Researcher: One aspartate on the target touches more of this binder than any other residue does. The target is the large ribosomal subunit protein uL22 from Myxococcota, and the binder is an 83-residue minibinder. Here are the two chains.
Target sequence: MEAIAKARFQRISVRKARIILDMVRGKNVALALDELRFTNKAAAPIVEKLLSSAVANFENKYQQADLDKLVISRAFADKAPDQHMRRWRPRAQGSASRIQKGMSHLTVVISDGAGEEV
Starting binder: SPRARAAEIARETMERLERARRMGPEARRREHEAIARWLDEQGIRGMAEVVRRNADTGEMPPELRELLRRTIERKAEQRLRQQ
The aspartate is the target's Asp68. What holds it?

Modeller: In the starting model, the binder's Ile44 and Met47 pack against it, as does Thr71 on helix 4. The backbones of Arg45, Gly46 and Met47, at the start of helix 3, hydrogen-bond to it. Farther along, Val50 and Leu64 meet target Ala30, Leu31, Leu33 and Asp34, while Arg70 and Arg74 form salt bridges with target Glu59. Nobody has made or tested any of these binders; structures and binding effects alike are computed.

Researcher: The first trial pairs Pro61→Ser, in the loop before helix 4, with Leu64→Ala, on that helix. What is at stake?

Modeller: Pro61 packs on target Arg37, and Leu64 on target Ala30, Leu33 and Asp34. The pair ranks far worse in the predictions, so the baseline stays as it is. The model finds no reliable placement for the variant, so its contacts can't explain the drop or divide the blame.

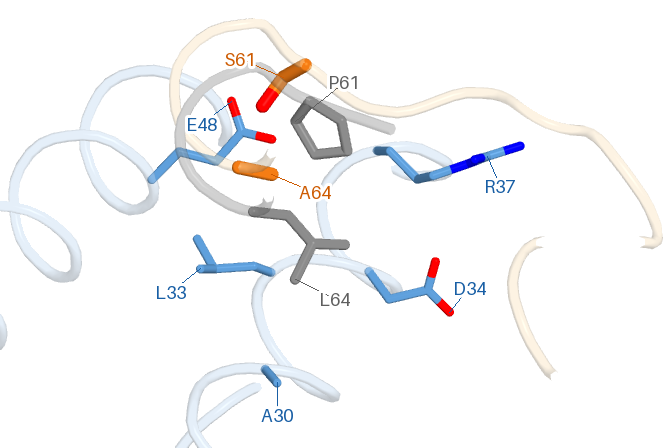
Leu64→Ala and Pro61→Ser laid onto the earlier pose, old side chains gray, new ones orange, and target Ala30, Leu33, Asp34, Arg37 and Glu48 blue. Only one of the repeated predictions is pictured each time, with dashes for its possible hydrogen bonds; the text follows the consensus of the predictions, so the two can differ.

Researcher: Next, Asn54→Ser on helix 3 comes with Leu64→Val. What do the old residues do?

Modeller: Asn54 hydrogen-bonds to target Asp34 and Arg37; Leu64 has the apolar role just described. Predicted affinity decreases, and neither mutation is kept. Ser54 makes no lasting contact with the target, Val64 keeps Leu33 and Asp34 but loses Ala30, and the binder's Arg53 shifts its salt bridge from target Asp34 to Glu35. Serine's shorter side chain probably costs the polar link, though the trial doesn't separate the two changes.

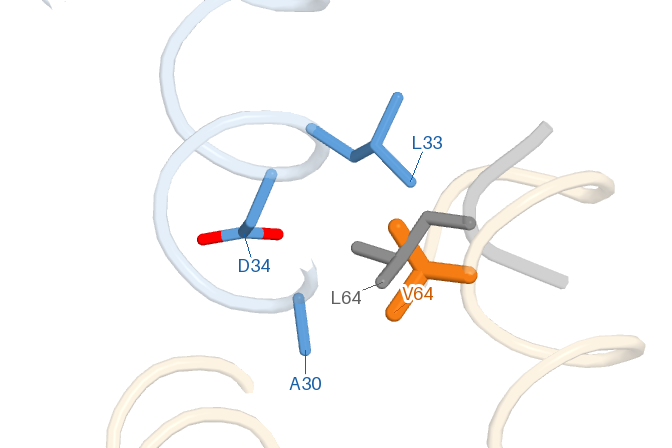
Leu64→Val beside target Ala30, Leu33 and Asp34.

Researcher: What about Met47→Asn with Thr57→Ile, both on helix 3?

Modeller: Met47 packs on target Ala30 and Asp68, and its backbone hydrogen-bonds to Asp68. Thr57 hydrogen-bonds to target Arg37. Together the mutations underperform the baseline in silico by a wide margin and are dropped. No trustworthy pose emerges. One possible factor is that isoleucine's side chain can't replace threonine's hydrogen bond, but the pair leaves that unproven.

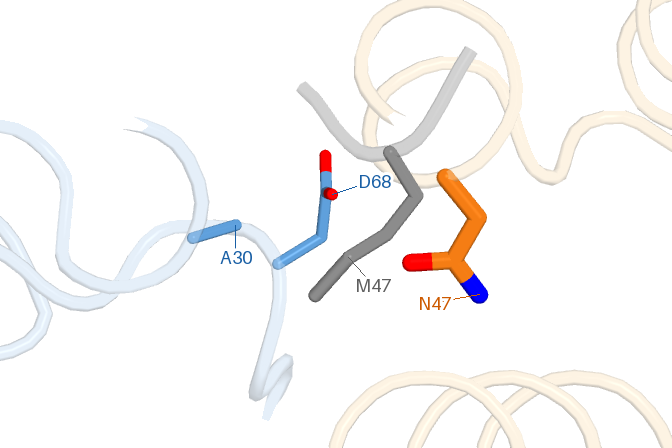
Met47→Asn laid onto the earlier pose, near target Ala30 and Asp68.

Researcher: Then Glu49→Phe on helix 3 and Arg74→Met on helix 4?

Modeller: Glu49 packs on target Leu31. Arg74 packs on target Glu59, Gln63 and Leu67, and also forms a salt bridge with Glu59. The predicted effect is strongly negative, so the baseline is unchanged. The variant's position is too uncertain to read new contacts. Methionine carries no charge to pair with Glu59, which may be part of the loss.

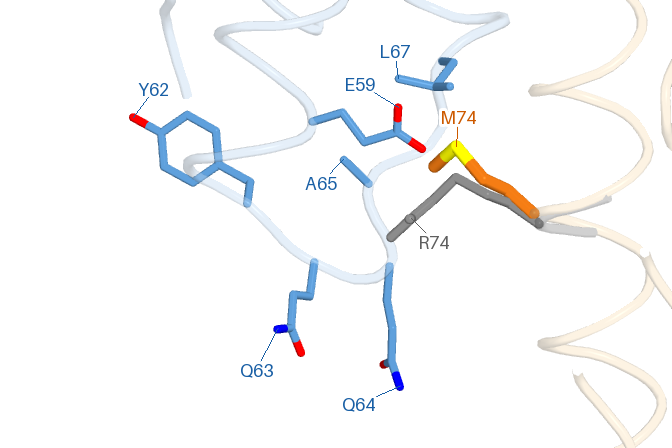
Arg74→Met laid onto the earlier pose, with target Glu59, Tyr62, Gln63, Gln64, Ala65 and Leu67.

Researcher: Gly46→Ser, at the start of helix 3, is tried with Leu64→Ala. What does Gly46 offer?

Modeller: Only its backbone hydrogen bond to target Asp68; Leu64 still packs on Ala30, Leu33 and Asp34. This pair ranks better than the baseline, and both mutations carry forward. Ser46 keeps the backbone bond, while its side chain adds hydrogen bonds to target Asn28 and to the backbone of Asp68. Ala64 only grazes Leu33. The new polar contacts plausibly outweigh the lost packing, though the mutations aren't tested apart.

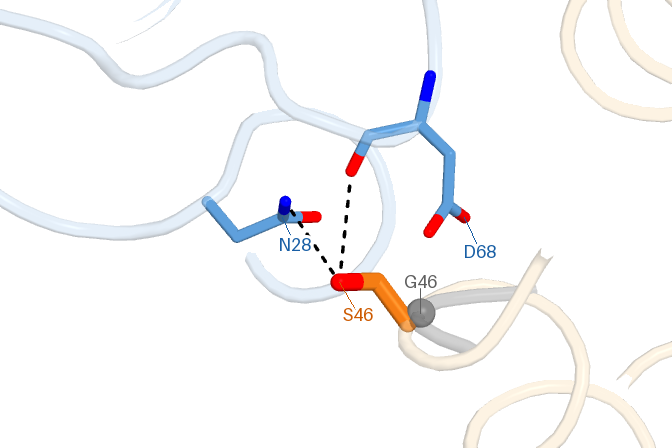
Gly46→Ser next to target Asn28 and Asp68.

Researcher: On that new baseline, what do Met47→Asn and Thr71→Val do?

Modeller: Met47 packs on target Ala30 and Asp68 and holds Asp68 through its backbone; Thr71, on helix 4, packs on Asp68 too. The combination ranks far worse, and the baseline stands. With no dependable pose to inspect, the contacts give no reason.

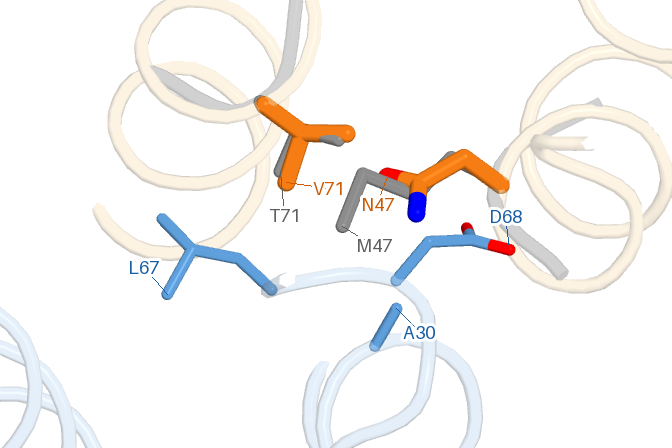
Met47→Asn and Thr71→Val laid onto the earlier pose, around target Ala30, Leu67 and Asp68.

Researcher: A broader trial combines Arg53→Tyr, Glu59→Asp, Glu63→Pro and Arg74→Asn. What are those four doing now?

Modeller: Arg53 forms a salt bridge with target Glu35, and Glu59's backbone hydrogen-bonds to target Arg37. Glu63 packs on target Leu33 and Glu48, despite sharing Glu48's negative charge. Arg74 pairs with target Glu59, packs on Leu67, and hydrogen-bonds to the backbone of Tyr62, Gln63 and Ala65. Predicted affinity decreases sharply, so none of the four is kept. Tyr53 now packs on target Leu31, Asp59 hardly meets Arg37, Pro63 shifts to Ala56, and Asn74 holds nothing steadily. Glu49 also loses Leu31. Swapping two arginines for neutral residues removes two salt bridges, a likely contributor.

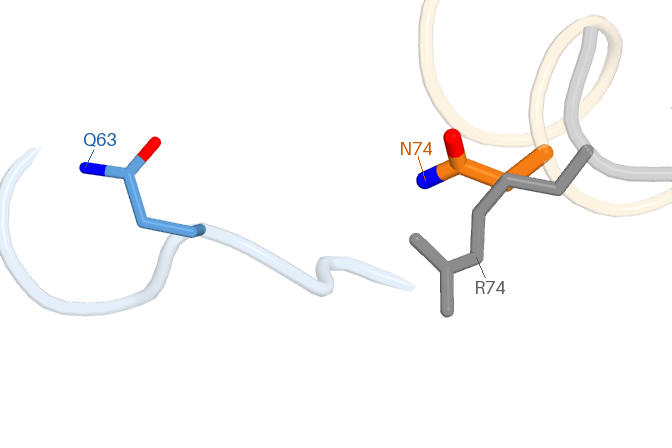
Arg74→Asn, with the old binder laid onto the new pose, near target Gln63.

Researcher: How about Glu63→Ala with Gln78→Arg, both on helix 4?

Modeller: Glu63 packs on target Leu33 and Glu48, with like charges close together at Glu48. Gln78 has no steady target contact. The pair substantially underperforms in silico, leaving the baseline in place. The new pose is unreliable. Removing Glu63's charge might sound helpful, but alanine is also much smaller, and the lost packing may matter more.

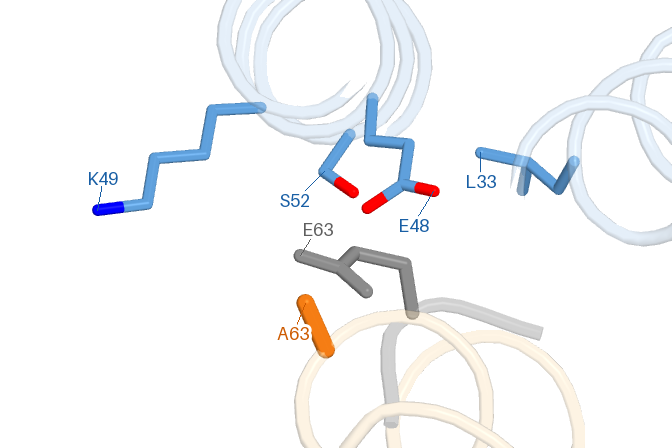
Glu63→Ala laid onto the earlier pose, with target Leu33, Glu48, Lys49 and Ser52.

Researcher: Arg22→Gly, on helix 1, is paired with Met47→Asn. Does Arg22 touch the target?

Modeller: Not steadily, while Met47 packs on target Ala30 and Asp68 and adds a backbone hydrogen bond to Asp68. The predicted effect is positive, and both mutations join the baseline. Asn47 gives up Ala30 but keeps the backbone bond and adds a side-chain hydrogen bond to Asp68. Binder Leu67 gains target Leu33; Thr57 loses Arg37, and Arg74 loses its bonds to the backbone of Tyr62 and Gln63. Asparagine's polar side chain suits the acidic Asp68, a plausible source of the gain. Gly22 still has no steady contact, so any contribution from it is unexplained.

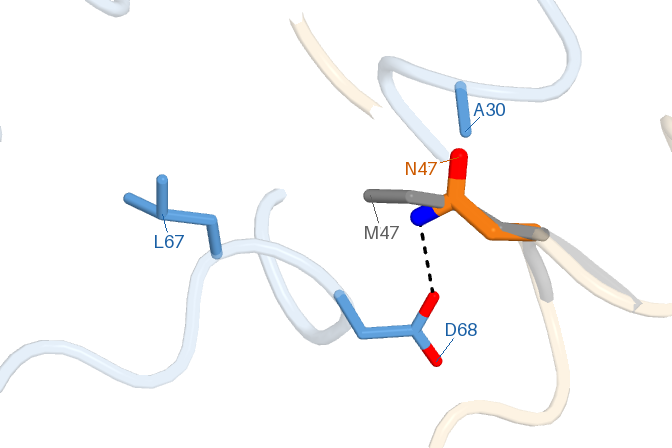
Met47→Asn near target Ala30, Leu67 and Asp68.

Researcher: Now Asn47→Asp, Val50→Ile and Arg53→Glu on helix 3, plus Arg81→His on helix 4?

Modeller: Asn47 hydrogen-bonds to target Asp68 through backbone and side chain. Val50 packs on Ala30, Leu31 and Asp34, Arg53 pairs with Glu35, and Arg81 has no steady contact. The set ranks far worse, and nothing carries over. No firm pose results. Asp47 and Glu53 would each bring negative charge towards acidic target residues, so repulsion is a reasonable suspect.

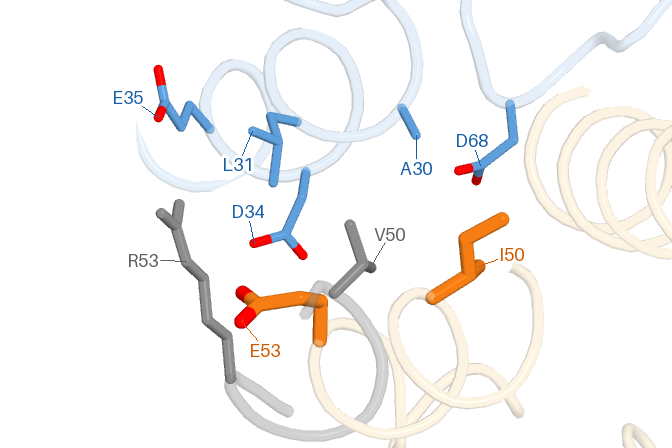
Val50→Ile and Arg53→Glu laid onto the earlier pose, with target Ala30, Leu31, Asp34, Glu35 and Asp68.

Researcher: The next set is Arg45→Pro, Ser46→Lys, Pro61→Ser and Thr71→Val. What does each replace?

Modeller: Arg45 gives a backbone hydrogen bond to target Asp68. Ser46 bonds to Asn28 and Asp68, Pro61 packs on Arg37, and Thr71 packs on Asp68. As a group, the mutations outperform the baseline in silico, and all four are kept. Pro45 barely reaches Asp68. Lys46 packs on Asn28 and Asp68 and retains its backbone bond, Ser61 hydrogen-bonds to target Glu48, and Val71 packs on target Leu67 and Asp68. Binder Leu67 loses its contact with target Leu67. Lysine's positive charge near Asp68 may help, but the gain belongs to the group.

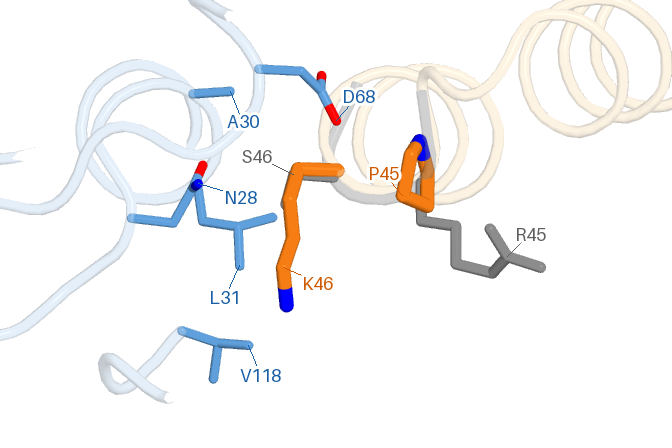
Ser46→Lys and Arg45→Pro, with target Asn28, Ala30, Leu31, Asp68 and Val118.

Researcher: From there, what about Ile44→Leu, Lys46→Pro, Glu49→Phe and Asn54→Gln?

Modeller: Ile44 packs on target Asp68, Lys46 on Asn28 and Asp68 with a backbone bond to the latter, and Glu49 on Leu31. Asn54 hydrogen-bonds to Asp34. Predicted affinity decreases by a large margin, and the baseline holds. The variant has no settled interface. Proline takes lysine's positive charge away from Asp68, one possible cause among four changes.

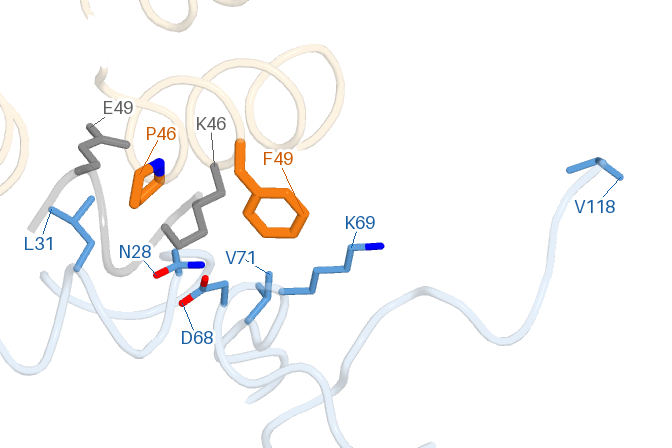
Lys46→Pro and Glu49→Phe, with target Asn28, Leu31, Asp68, Lys69, Val71 and Val118.

Researcher: And Ile44→Gln together with Arg70→Gln?

Modeller: Ile44 still packs on target Asp68, while Arg70, on helix 4, forms a salt bridge with target Glu59. The pair ranks far worse and is set aside. Its contacts can't be read with confidence. Neutral glutamine can't preserve Arg70's salt bridge, which may explain some of the decline.

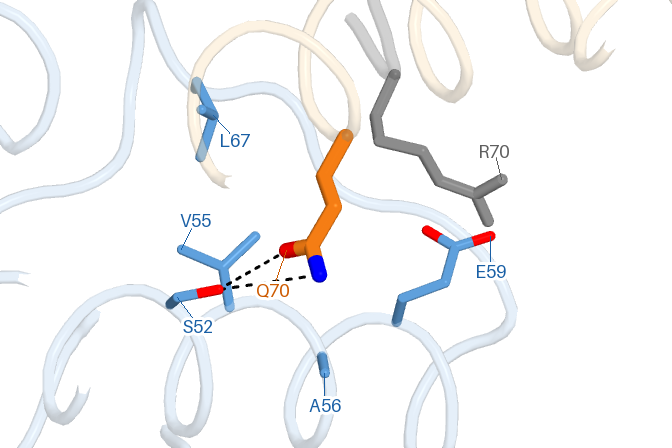
Arg70→Gln near target Ser52, Val55, Ala56, Glu59 and Leu67.

Researcher: What of Lys46→Ala, Glu49→Val, Met60→Glu and Gln78→Glu?

Modeller: Lys46 and Glu49 keep the contacts already described, with Asn28 and Asp68 for one and Leu31 for the other. Met60, in the loop, only brushes target Arg37, and Gln78 only brushes Gln64 and Ala65. The predicted effect is strongly negative, so the baseline remains. Again the pose is unresolved. Alanine lacks lysine's length and charge beside Asp68, a possible part of the loss.

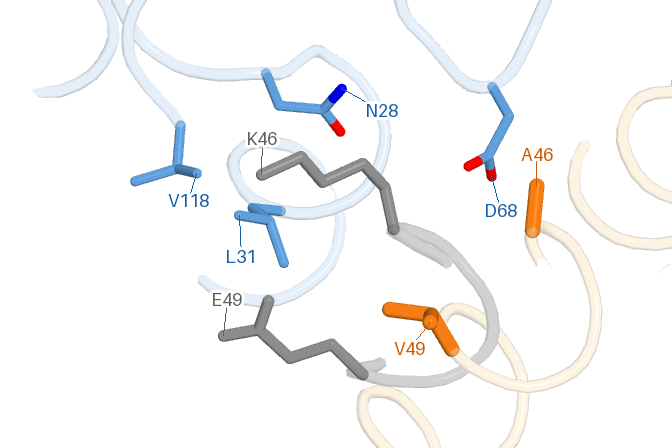
Lys46→Ala and Glu49→Val laid onto the earlier pose, with target Asn28, Leu31, Asp68 and Val118.

Researcher: Val50→Tyr and Asn54→Gln come next, both on helix 3. What surrounds them?

Modeller: Val50 packs among target Ala30, Leu31 and Asp34, and Asn54 hydrogen-bonds to Asp34. The double change underperforms in silico by a wide margin; neither mutation is retained. No convincing placement appears. Tyrosine is much bulkier than valine and may not fit here, though Gln54 could also contribute.

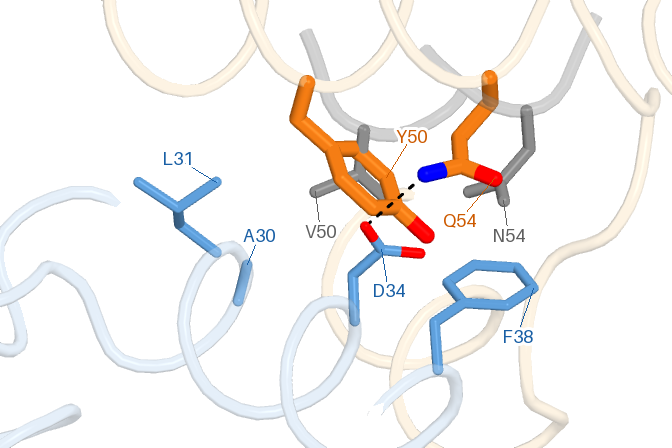
Val50→Tyr and Asn54→Gln around target Ala30, Leu31, Asp34 and Phe38.

Researcher: Would the gentler-looking set of Glu49→Gln, Glu59→Asp, Ala64→Gly and Lys75→Arg behave differently?

Modeller: Glu49 packs on target Leu31, Glu59 forms a salt bridge with Arg37, Ala64 lightly touches Leu33, and Lys75 pairs with Asp66. The set ranks far worse, and the baseline is unchanged. The interface isn't modelled reliably. Aspartate keeps Glu59's charge but is shorter, so weaker reach towards Arg37 is one possibility.

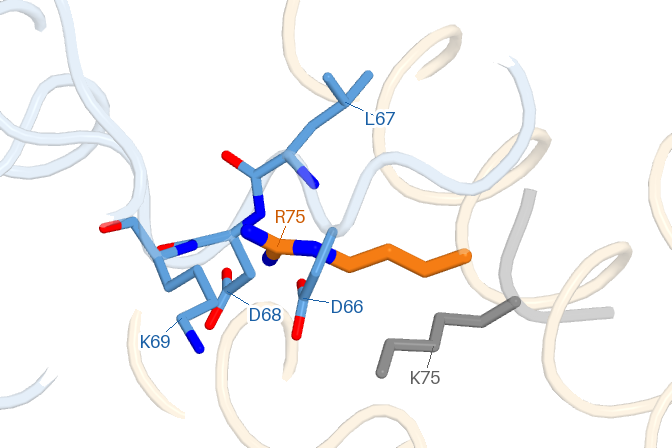
Lys75→Arg laid onto the earlier pose, with target Asp66, Leu67, Asp68 and Lys69.

Researcher: Glu63→Ala is tried with Val71→His. What do those helix 4 residues contact now?

Modeller: Glu63 packs on target Leu33, Glu48, Lys49 and Ser52, still close to Glu48's like charge. Val71 packs on Leu67 and Asp68. Predicted affinity falls steeply, and both mutations are rejected. No clear pose replaces the old one. Histidine is more polar than valine, a poorer match for target Leu67, but the smaller Ala63 may be just as costly.

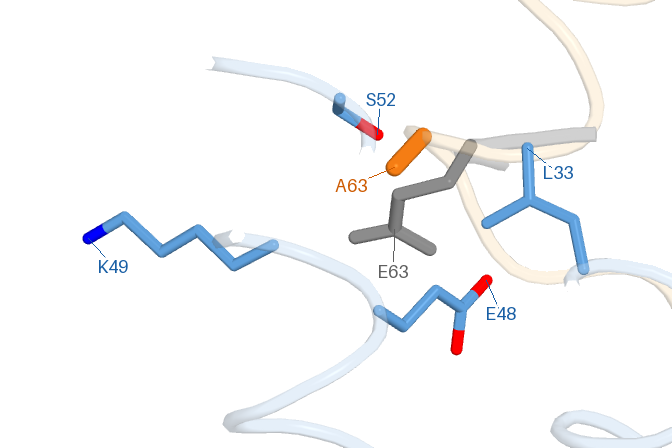
Glu63→Ala beside target Leu33, Glu48, Lys49 and Ser52.

Researcher: And a large side chain there, Glu63→Trp, alongside Arg70→Asp?

Modeller: Glu63 has the same four target neighbours, and Arg70 pairs with target Glu59. The result ranks far worse, so the baseline stays. The model can't place the variant securely. Asp70 would put a negative charge where Arg70 meets Glu59, making repulsion a likely factor; Trp63's share is unknown.

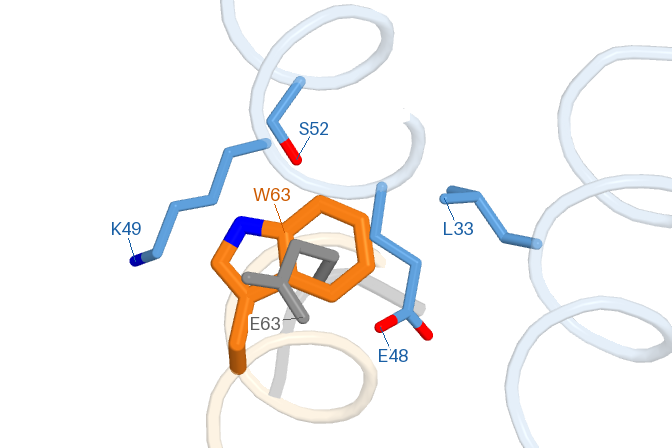
Glu63→Trp laid onto the earlier pose, with target Leu33, Glu48, Lys49 and Ser52.

Researcher: What about Val50→Thr with Arg74→Ile?

Modeller: Val50 packs on target Ala30, Leu31 and Asp34; Arg74 packs on Glu59 and forms a salt bridge with it. The predicted effect is heavily negative, and neither mutation is adopted. The pose is too uncertain to interpret. Isoleucine can't form Arg74's salt bridge, which is probably relevant.

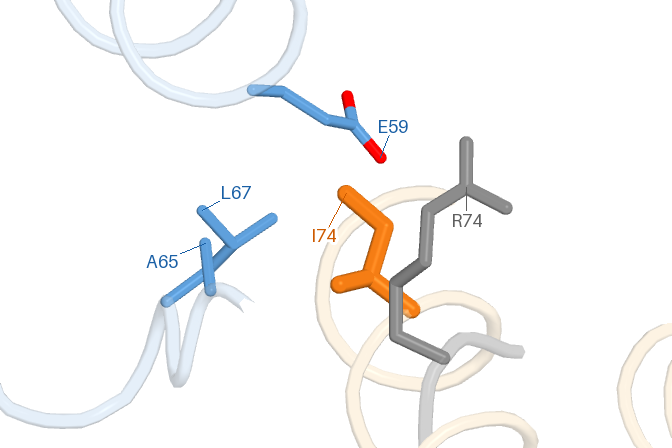
Arg74→Ile laid onto the earlier pose, with target Glu59, Ala65 and Leu67.

Researcher: Which design stands at the end?

Modeller: The baseline set by the proline, lysine, serine and valine group is the overall best. It also carries Arg22→Gly, Met47→Asn and Leu64→Ala, and ranks far better than the start, with a confidently predicted interface.
Final binder: SPRARAAEIARETMERLERARGMGPEARRREHEAIARWLDEQGIPKNAEVVRRNADTGEMSPEARELLRRVIERKAEQRLRQQ

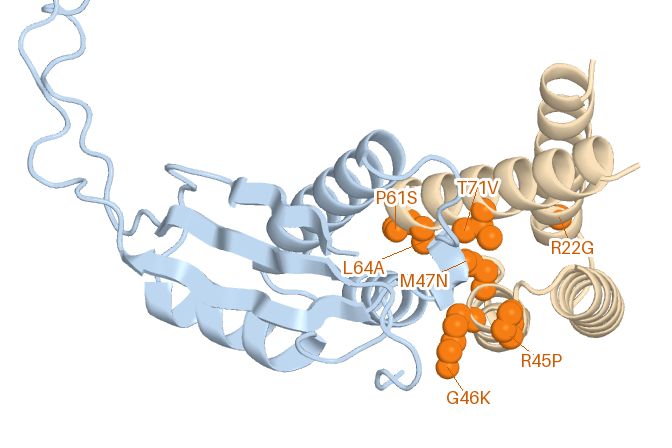
The whole final complex, with the target pale blue, the binder pale orange, and side chains that differ from the start shown as orange spheres.

Researcher: So what does this target want from a binder?

Modeller: Around target Asp68, the predictions favor polar or positive side chains at the start of helix 3: Lys46 and Asn47, with backbone hydrogen bonds retained. Avoid acid at 47. Asn47 appears in both losing and winning trials, so its value seems to depend on its partners.

Along helix 3, keep a compact, apolar Val50 against Ala30 and Leu31, Arg53 for the acidic Asp34 and Glu35, and Asn54 for Asp34. Larger or more polar replacements at 50 appear only in losing sets, as do Ser and Gln at 54.

On helix 4, Arg70 and Arg74 should stay positive for target Glu59, and Lys75 pairs with Asp66. Lys75→Arg keeps the charge yet sits in a losing set, so charge alone may not suffice. Val71 suits target Leu67, while Leu67 of the binder packs on Val29, Ala30, Leu33 and Val55. Glu63 is best left alone despite its proximity to Glu48: Ala, Pro and Trp all accompany large predicted losses. In the loop, Glu59 pairs with target Arg37, and Ser61 can reach Glu48.

Most losses come from combined mutations without a reliable pose, so these are preferences, not proofs. Ala64 and Ser61 make the point: together they rank far worse on the starting design, yet both belong to the final one.